Mutating a nanobody against a DUF4911 protein

The target is a DUF4911 domain-containing protein from a Nitrospinota bacterium.

Target sequence: MSLAHKPASTRAQRILLRCAPSVIADVHAIVEACDNVAVVRTLDPEQSVVEIIATPDTFADALGLAQSLERILGAEILHPRPGAASGN

Starting nanobody, numbered sequentially rather than by an antibody scheme: QVQLVESGGGSVQAGGSLRLSCAASGYTNSMVTVAWFRQAPGKGDERVAVIVWGKDVPNYADSVKGRFTISQDNAKNTVYLQMNSLKPEDTALYYCASVNLFQRDDTTVNWGQGTQVTVSS

Folding the sequences together gives this model.
Amino acid sequence: MSLAHKPASTRAQRILLRCAPSVIADVHAIVEACDNVAVVRTLDPEQSVVEIIATPDTFADALGLAQSLERILGAEILHPRPGAASGN
Amino acid sequence: QVQLVESGGGSVQAGGSLRLSCAASGYTNSMVTVAWFRQAPGKGDERVAVIVWGKDVPNYADSVKGRFTISQDNAKNTVYLQMNSLKPEDTALYYCASVNLFQRDDTTVNWGQGTQVTVSS
Repeated sequence: MSLAHKPASTRAQRILLRCAPSVIADVHAIVEACDNVAVVRTLDPEQSVVEIIATPDTFADALGLAQSLERILGAEILHPRPGAASGN
Repeated sequence: QVQLVESGGGSVQAGGSLRLSCAASGYTNSMVTVAWFRQAPGKGDERVAVIVWGKDVPNYADSVKGRFTISQDNAKNTVYLQMNSLKPEDTALYYCASVNLFQRDDTTVNWGQGTQVTVSS
């Protein structure tokens, strides 16, 4: 099976989140506590960017989770960038 | 609508202990994150400890690791912060916050009023 035949509904979707180095571990712990929503990894510890990876079926929950992290931990969603007024 | 009430603050000498409580009311069994923050004089807010309600995977700021423990009592809808081996630099207004993790368009953070902790030399 090649990637050229993969349906769009199975494509991994990513959220990029900037957060202070002091709270990266908090982001990991919170995402990992939310079973079956997303996986998380640190892309660059120096740039304090974390990647949250979800499926199309879980993306809405993952985005809501990322938005909650903005509010409680001071994180910033870098991608996807919804409308200019900082969100929906 | 969730309301959070902190208690347990006070004055203590260095090396002492205090236990803070963050009692919640009005929430259903939604997936929430509960965090303790502190604000020392002249400094910004520092996240001290975090836990997801119903999960036993806490995380701590490096400055309090090994001295502070966050825990929860589901029957009382309460999160605790046990603070041991207190130092003068732990002096701060301590407050708890919660947020529902999956409610898009309603990412309101619920803040408590705070409870003062003063650690004297």

All structures and binding effects here are computational predictions, with no experimental measurements behind them.

The first mutant, A97F+R104T, ranks far worse than the starting nanobody. Both positions are in CDR3, where A97 only grazes the target's I72 and R104 rests against the target's A60. Phenylalanine may be too bulky for the first spot, or threonine too short for the second, but the mutant has no reliable placement to inspect. The starting design remains the incumbent.

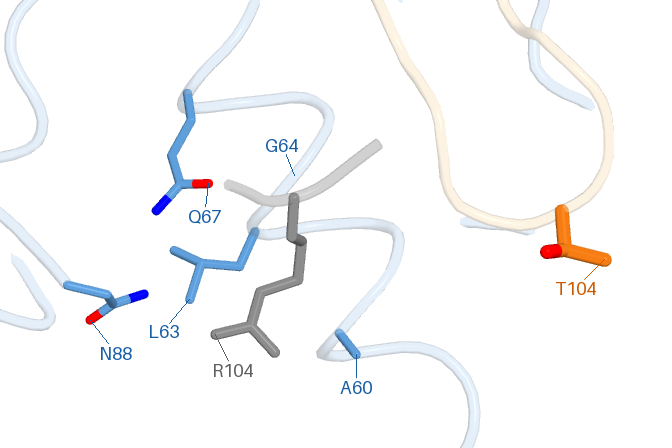
R104T overlaid on the earlier pose near target A60, L63, G64 and Q67, with the old side chain gray, the new one orange and the target's residues blue. Here and below, any dashes link polar atoms that lie close in one sampled model; only those that persist from model to model count as bonds in the text.

With N59Q in CDR2, predicted binding is weaker. The asparagine lies against the target's A25 and D26 and hydrogen-bonds to D26. Glutamine carries the same amide one carbon farther out, which may spoil that fit, though the mutant's position on the target is uncertain. N59 stays.

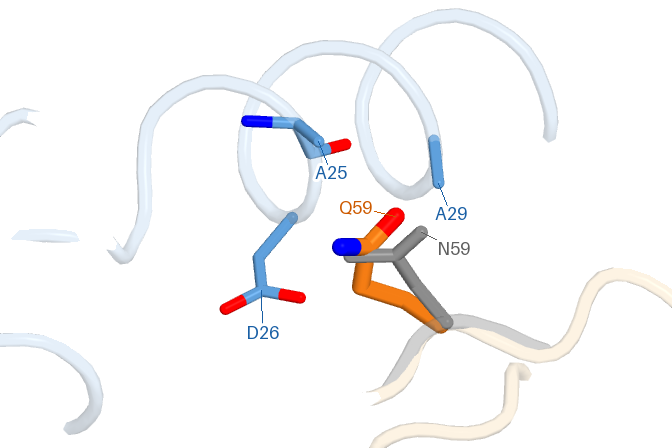
N59Q overlaid on the earlier pose, with target A25, D26 and A29.

F102L in CDR3 gives a predicted gain. The phenylalanine contacts the target's C34, V37 and D61. Leucine keeps C34 and V37 and lets go of D61, while the binder's neighboring L101 now reaches C34 too. A smaller, still hydrophobic side chain may let the loop settle more comfortably on this patch. This mutant becomes the incumbent.

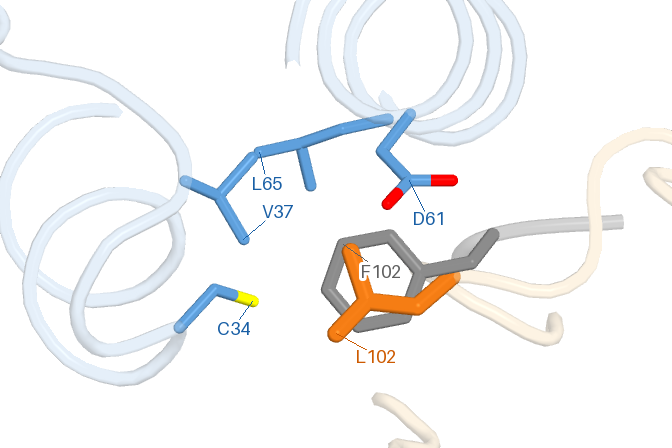
F102L among target C34, V37, D61 and L65.

The modelled interface improves with T33V+V99D+D105G. In CDR1, valine replaces threonine's hydroxyl with a methyl, keeping the contact with target I30 and adding I72. In CDR3, V99 leaned on target S68 and I72, whereas D99 hydrogen-bonds to S68 and forms a salt bridge with R71. D105 had no stable partner, but the backbone of G105 hydrogen-bonds to target Q67.

These additions apparently outweigh the loss of the binder's N100 backbone bond to target S68, its L102 contact with C34 and its T107 contact with Q67. No single mutation can take the credit, and all three are carried forward.

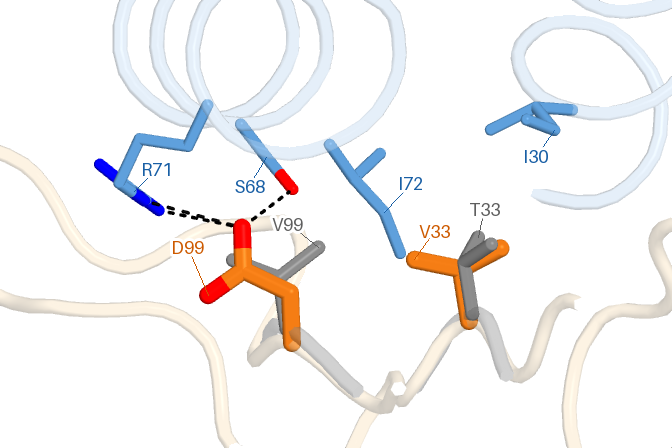
V99D and T33V with target I30, S68, R71 and I72.

R104V+T107Q+V109Y, all in CDR3, produces a large predicted loss. In the incumbent, R104 stretches along target A60, L63, G64 and Q67, T107 touches R71, and V109 sits against R71 and I72. Valine cannot match arginine's reach, and the other two replacements may crowd the target's R71. With no dependable model of the complex, either explanation is a guess, and the mutations are dropped.

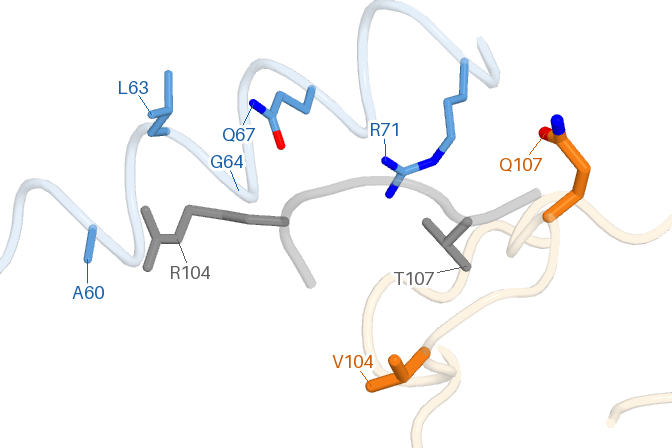
R104V and T107Q overlaid on the earlier pose, with target A60, L63, G64, Q67 and R71.

M31L+N100R ranks about the same as the incumbent. In CDR1, leucine takes over methionine's hydrophobic contact with target C34. In CDR3, residue 100 bonds to target R71 through its backbone, which arginine does just as asparagine did. The binder's L102 picks up target L65, and its T107 trades a packing contact with R71 for a hydrogen bond. The mutated positions keep their roles, which fits the unchanged outcome, and the incumbent stands.

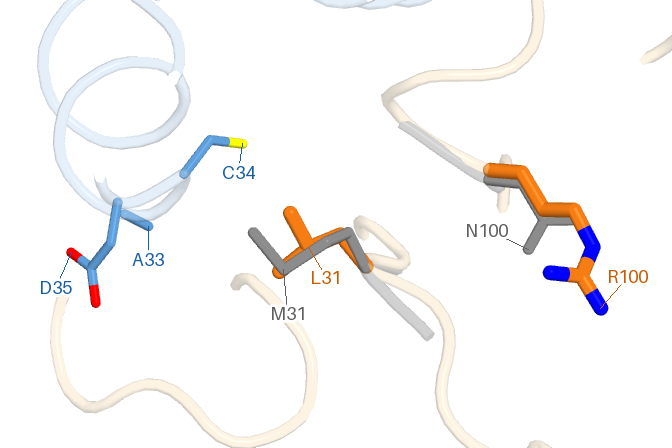
M31L and N100R, with target A33, C34 and D35.

Predicted binding is much weaker for K55R+D99E+R104N, which is discarded. K55 in CDR2 touches target A33 and forms a salt bridge with D35, while D99 engages target S68 and R71. Both replacements preserve charge but lengthen the side chain, and N104 shortens the one that lay along the target's helix from A60 to Q67. Matching charge may not be enough when the geometry shifts, although no trustworthy structure emerges to show it.

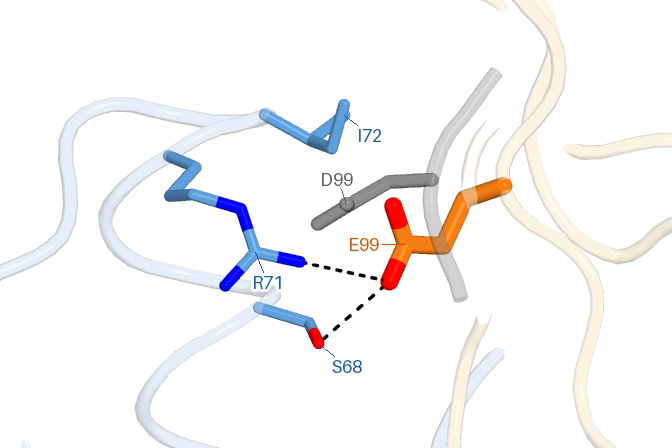
D99E with target S68, R71 and I72.

Under M31Y+V50K, the modelled interface deteriorates sharply and the binder's placement becomes uncertain. M31 touches target C34, and V50 in CDR2 nestles against target D26 and I30. Lysine might seem a natural partner for D26, but it also brings a charge next to the hydrophobic I30, and tyrosine adds a rigid ring at position 31. Either could be responsible, and neither is kept.

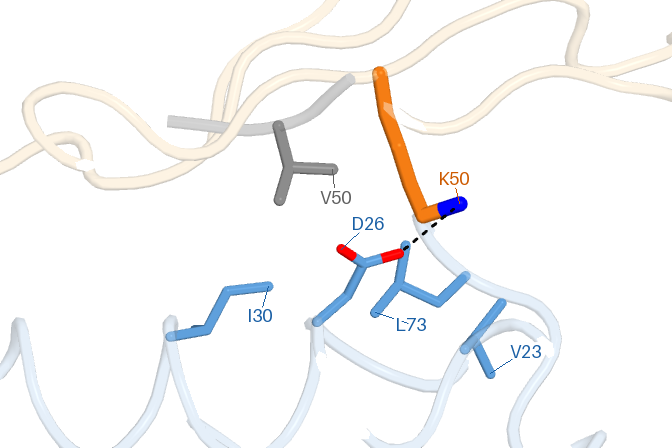
V50K with target V23, D26, I30 and L73.

V57I+L101R ranks far below the incumbent and is set aside. V57 in CDR2 meets the target's A29 and A33. L101 in CDR3 contacts target I30 and L65 and also makes a backbone-to-backbone hydrogen bond with L65. Putting a charged arginine against those hydrophobic residues looks more disruptive than adding a carbon at 57, but the mutant cannot be placed with confidence and the two effects are mixed.

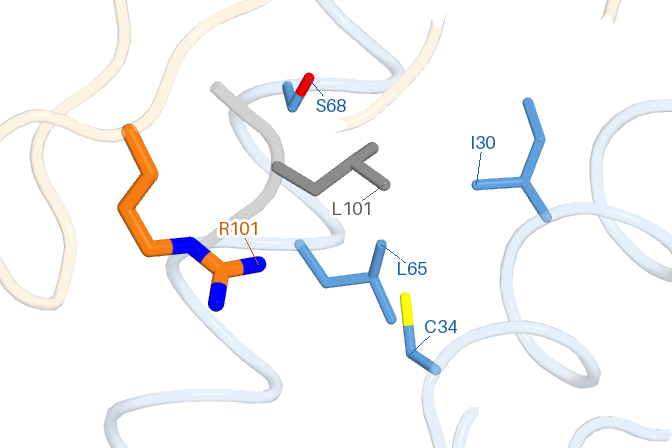
L101R overlaid on the earlier pose, with target I30, C34, L65 and S68.

With V57G+P58T in CDR2, the modelled interaction gets stronger. Glycine only brushes target A29 and A33, where valine made firm contact, and T58 just grazes A29, where proline had no lasting contact. These contacts do not explain the gain. Removing a proline and adding a glycine may let the backbone relax into a more suitable shape. The pair joins the incumbent.

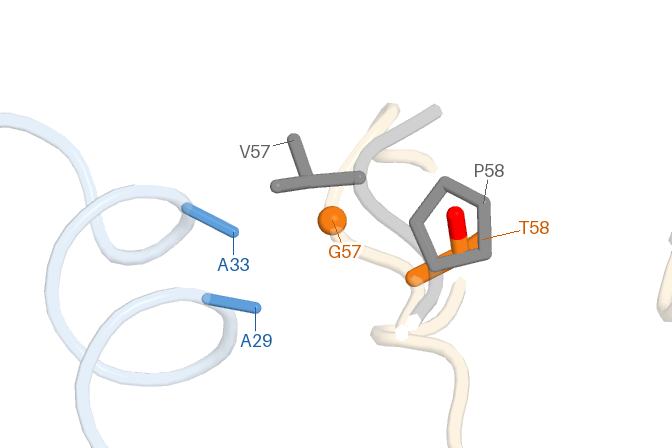
V57G and P58T beside target A29 and A33.

D99S brings a large predicted loss. Serine still hydrogen-bonds to target S68, but without a negative charge it gives up the salt bridge to R71. The binder's Q103 also loses its backbone bond to R71, and its V109 leaves I72, while N100 regains a backbone bond to S68. Since this mutation acts alone, it suggests that the aspartate both pairs with R71 and helps organize the surrounding CDR3. D99 is retained.

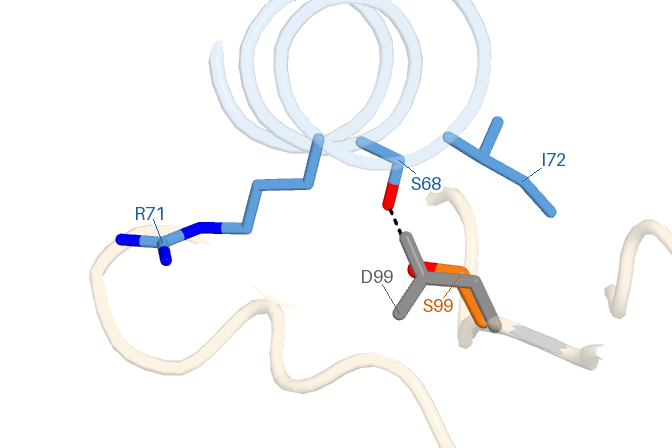
D99S with target S68, R71 and I72.

For L101R by itself, predicted binding is far weaker, and again there is no credible bound arrangement. The substitution is therefore damaging even without V57I. The likely reason is that leucine suits the nonpolar side chains of target I30 and L65, whereas arginine would have to shed water there with little compensation. The incumbent keeps L101.

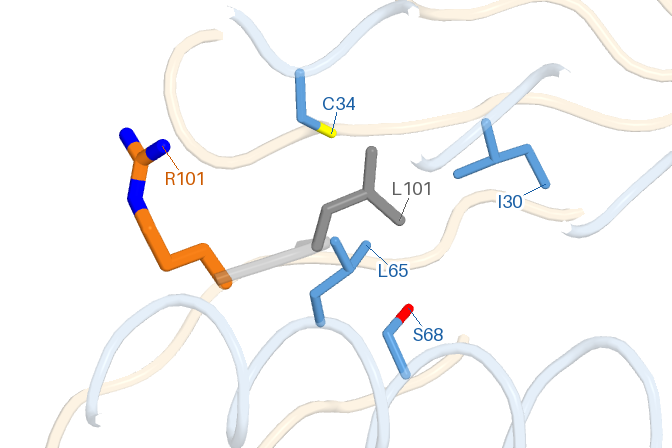
L101R overlaid on the earlier pose near target I30, C34, L65 and S68.

N59R+D99E+R104Q ranks much worse and goes no further. Arginine at 59 could in principle pair with target D26, but it is far longer than the asparagine that hydrogen-bonds there. E99 lengthens the side chain facing target S68 and R71, and Q104 removes charge and reach beside the A60 to Q67 stretch. The predicted complex is too uncertain to say which matters most.

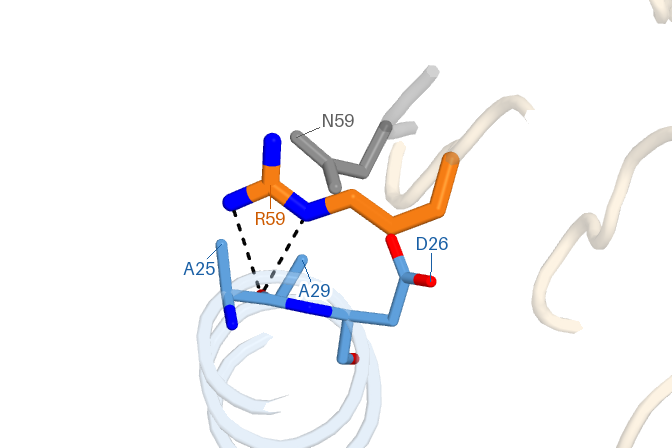
N59R with target A25, D26 and A29.

The modelled interaction gets much weaker with V33T+T107I. Going back to threonine at 33 puts a hydroxyl where valine meets target I30 and I72, and isoleucine at 107 puts a larger, nonpolar group against target R71. The starting design had T33 and still engaged the target, so the reversal need not be the whole story. No convincing pose is available to settle it, and both mutations are left behind.

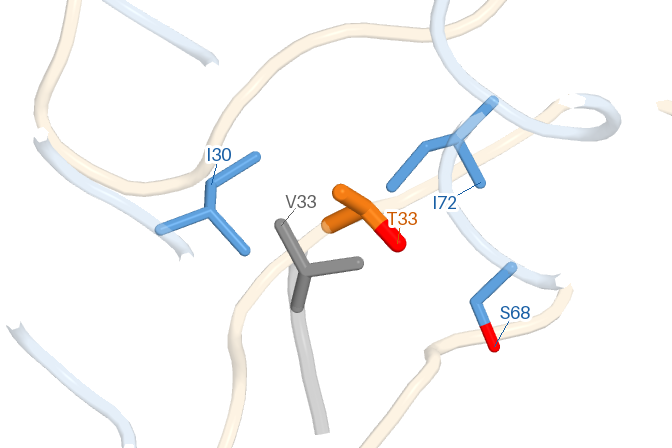
V33T with target I30, S68 and I72.

V50W leads to a predicted loss. Tryptophan keeps valine's contacts with target D26 and I30, reaches A29 and adds a hydrogen bond to D26, but its surroundings shift. The binder's framework R47 swaps its hydrogen bond from the backbone of target S22 to that of I72 and touches L73, and its D99 meets I72. Meanwhile the binder's V33 loses I30 and its framework F37 loses I72. The large ring seems to gain contacts at the expense of its neighbors' hydrophobic fit, so V50 stays.

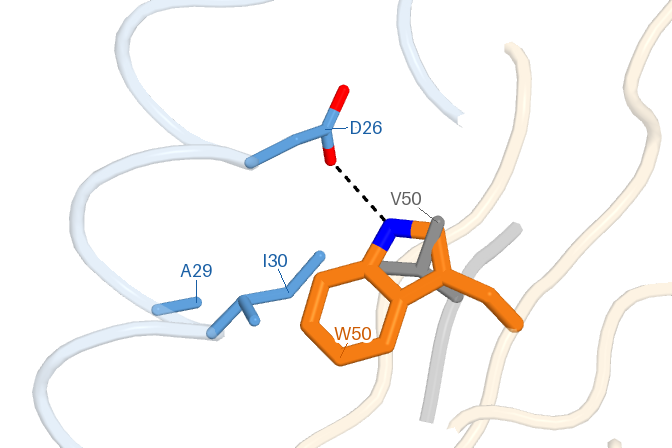
V50W against target D26, A29 and I30.

A35G+L101P+R104Y ranks far worse, with no well-defined complex. A35 in CDR1 only skims target I72, so glycine forfeits little direct contact. Proline at 101 lacks both leucine's reach toward target I30 and L65 and a backbone NH, which may upset the hydrogen bond with L65. Tyrosine at 104 puts a stiff ring where a flexible chain followed the target's helix. The causes cannot be separated, and the incumbent is unchanged.

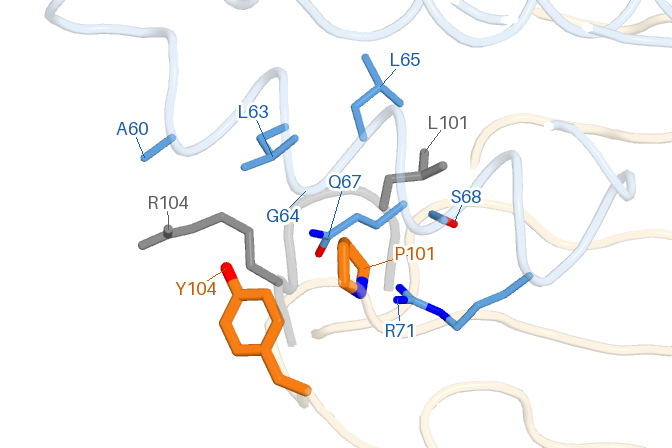
R104Y and L101P overlaid on the earlier pose, with target A60, L63, G64, L65, Q67, S68 and R71.

With V50A+A97V+D99S, the modelled interface deteriorates badly and the mutant is rejected. Alanine offers less surface to target D26 and I30, valine adds bulk where A97 lightly meets target I72, and serine cannot form the salt bridge to target R71. The pose is unreliable, but D99S was already costly alone, so this says little about the other two.

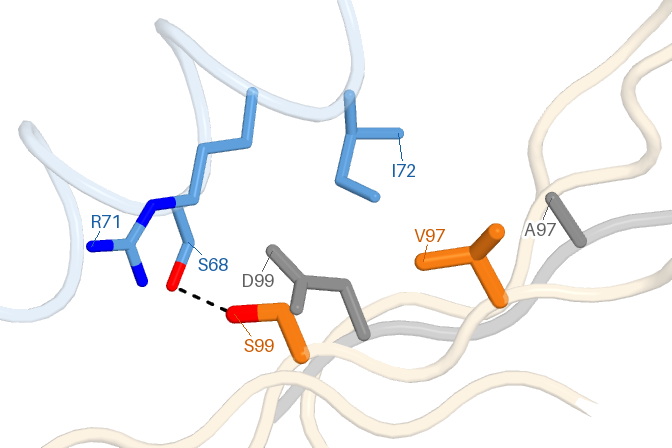
D99S and A97V with target S68, R71 and I72.

G105K+V109E in CDR3 gives much weaker predicted binding. E109 does form a salt bridge with target R71, but it abandons valine's contact with I72, and K105 has no stable partner where glycine's backbone bonded to target Q67. The binder's N100 and Q103 lose their backbone bonds to R71, and its R104 loses L63, although D99 gains a contact with I72. The new charge pair apparently cannot make up for the disturbed loop, and neither mutation is adopted.

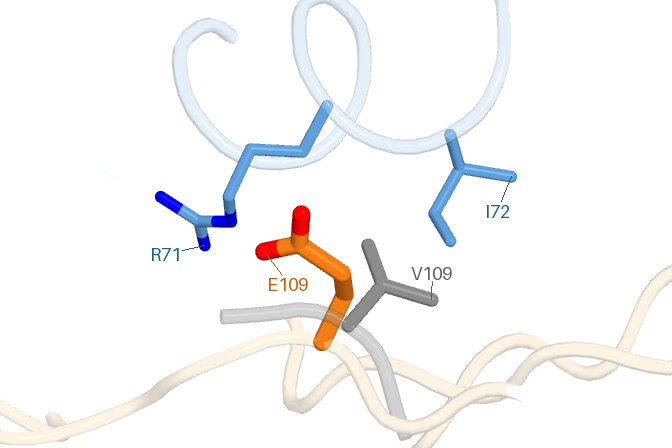
V109E beside target R71 and I72.

K55P+N59Q+L102N results in a large predicted loss and no reliable pose. Proline cannot replace lysine's salt bridge to target D35, and glutamine repeats a change beside target D26 that ranked worse alone. Asparagine puts a polar amide where L102 rests against target V37 and D61. Any of them could contribute, and the incumbent holds.

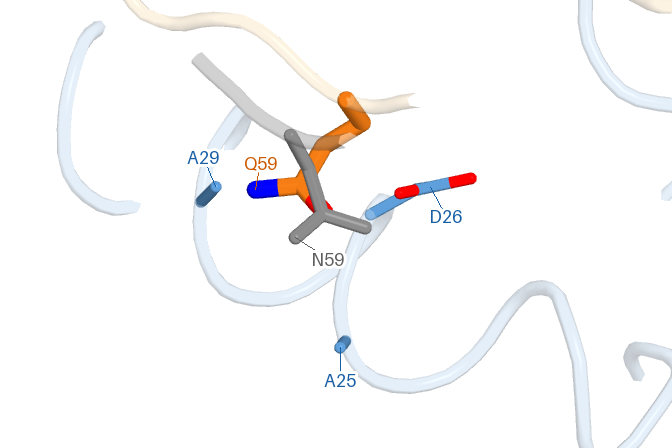
N59Q with target A25, D26 and A29.

The best design overall carries T33V+V57G+P58T+V99D+F102L+D105G. It ranks far better than the start, and its interface is predicted with confidence.

Final nanobody: QVQLVESGGGSVQAGGSLRLSCAASGYTNSMVVVAWFRQAPGKGDERVAVIVWGKDGTNYADSVKGRFTISQDNAKNTVYLQMNSLKPEDTALYYCASDNLLQRGDTTVNWGQGTQVTVSS

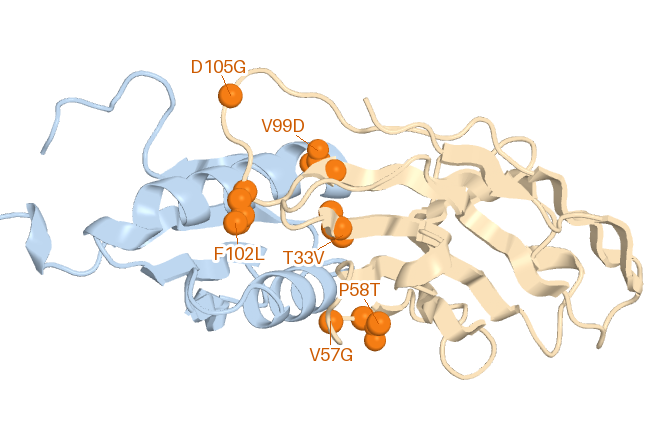
The whole final complex, with the target pale blue, the binder pale orange and the side chains that differ from the start as orange spheres.

The predictions favor a binder that covers the target's hydrophobic I30, L65 and I72 with well-fitted nonpolar side chains. The binder's V33, F37, V50, L101 and V109 do that job, and leucine is preferred to phenylalanine at 102, beside target V37. Around this patch, the favored design has aspartate at 99 for target S68 and R71, asparagine at 59 and arginine at 47 for D26, and lysine at 55 for D35. CDR3 adds backbone hydrogen bonds from positions 100 and 103 to target R71 and from G105 to Q67, while the long R104 lies along the helix. The case for K55, R104, G105 and V109 rests on their contacts and on combined mutants, and F37 and R47 were never varied.

The clearest things to avoid, according to the predictions, are arginine at 101, serine in place of the aspartate at 99, tryptophan at 50 and glutamine at 59. Positions 31 and 100 look more forgiving, at least toward leucine and arginine together. A new hydrogen bond or salt bridge is not favored when it comes at the cost of the hydrophobic fit or the CDR3 backbone contacts.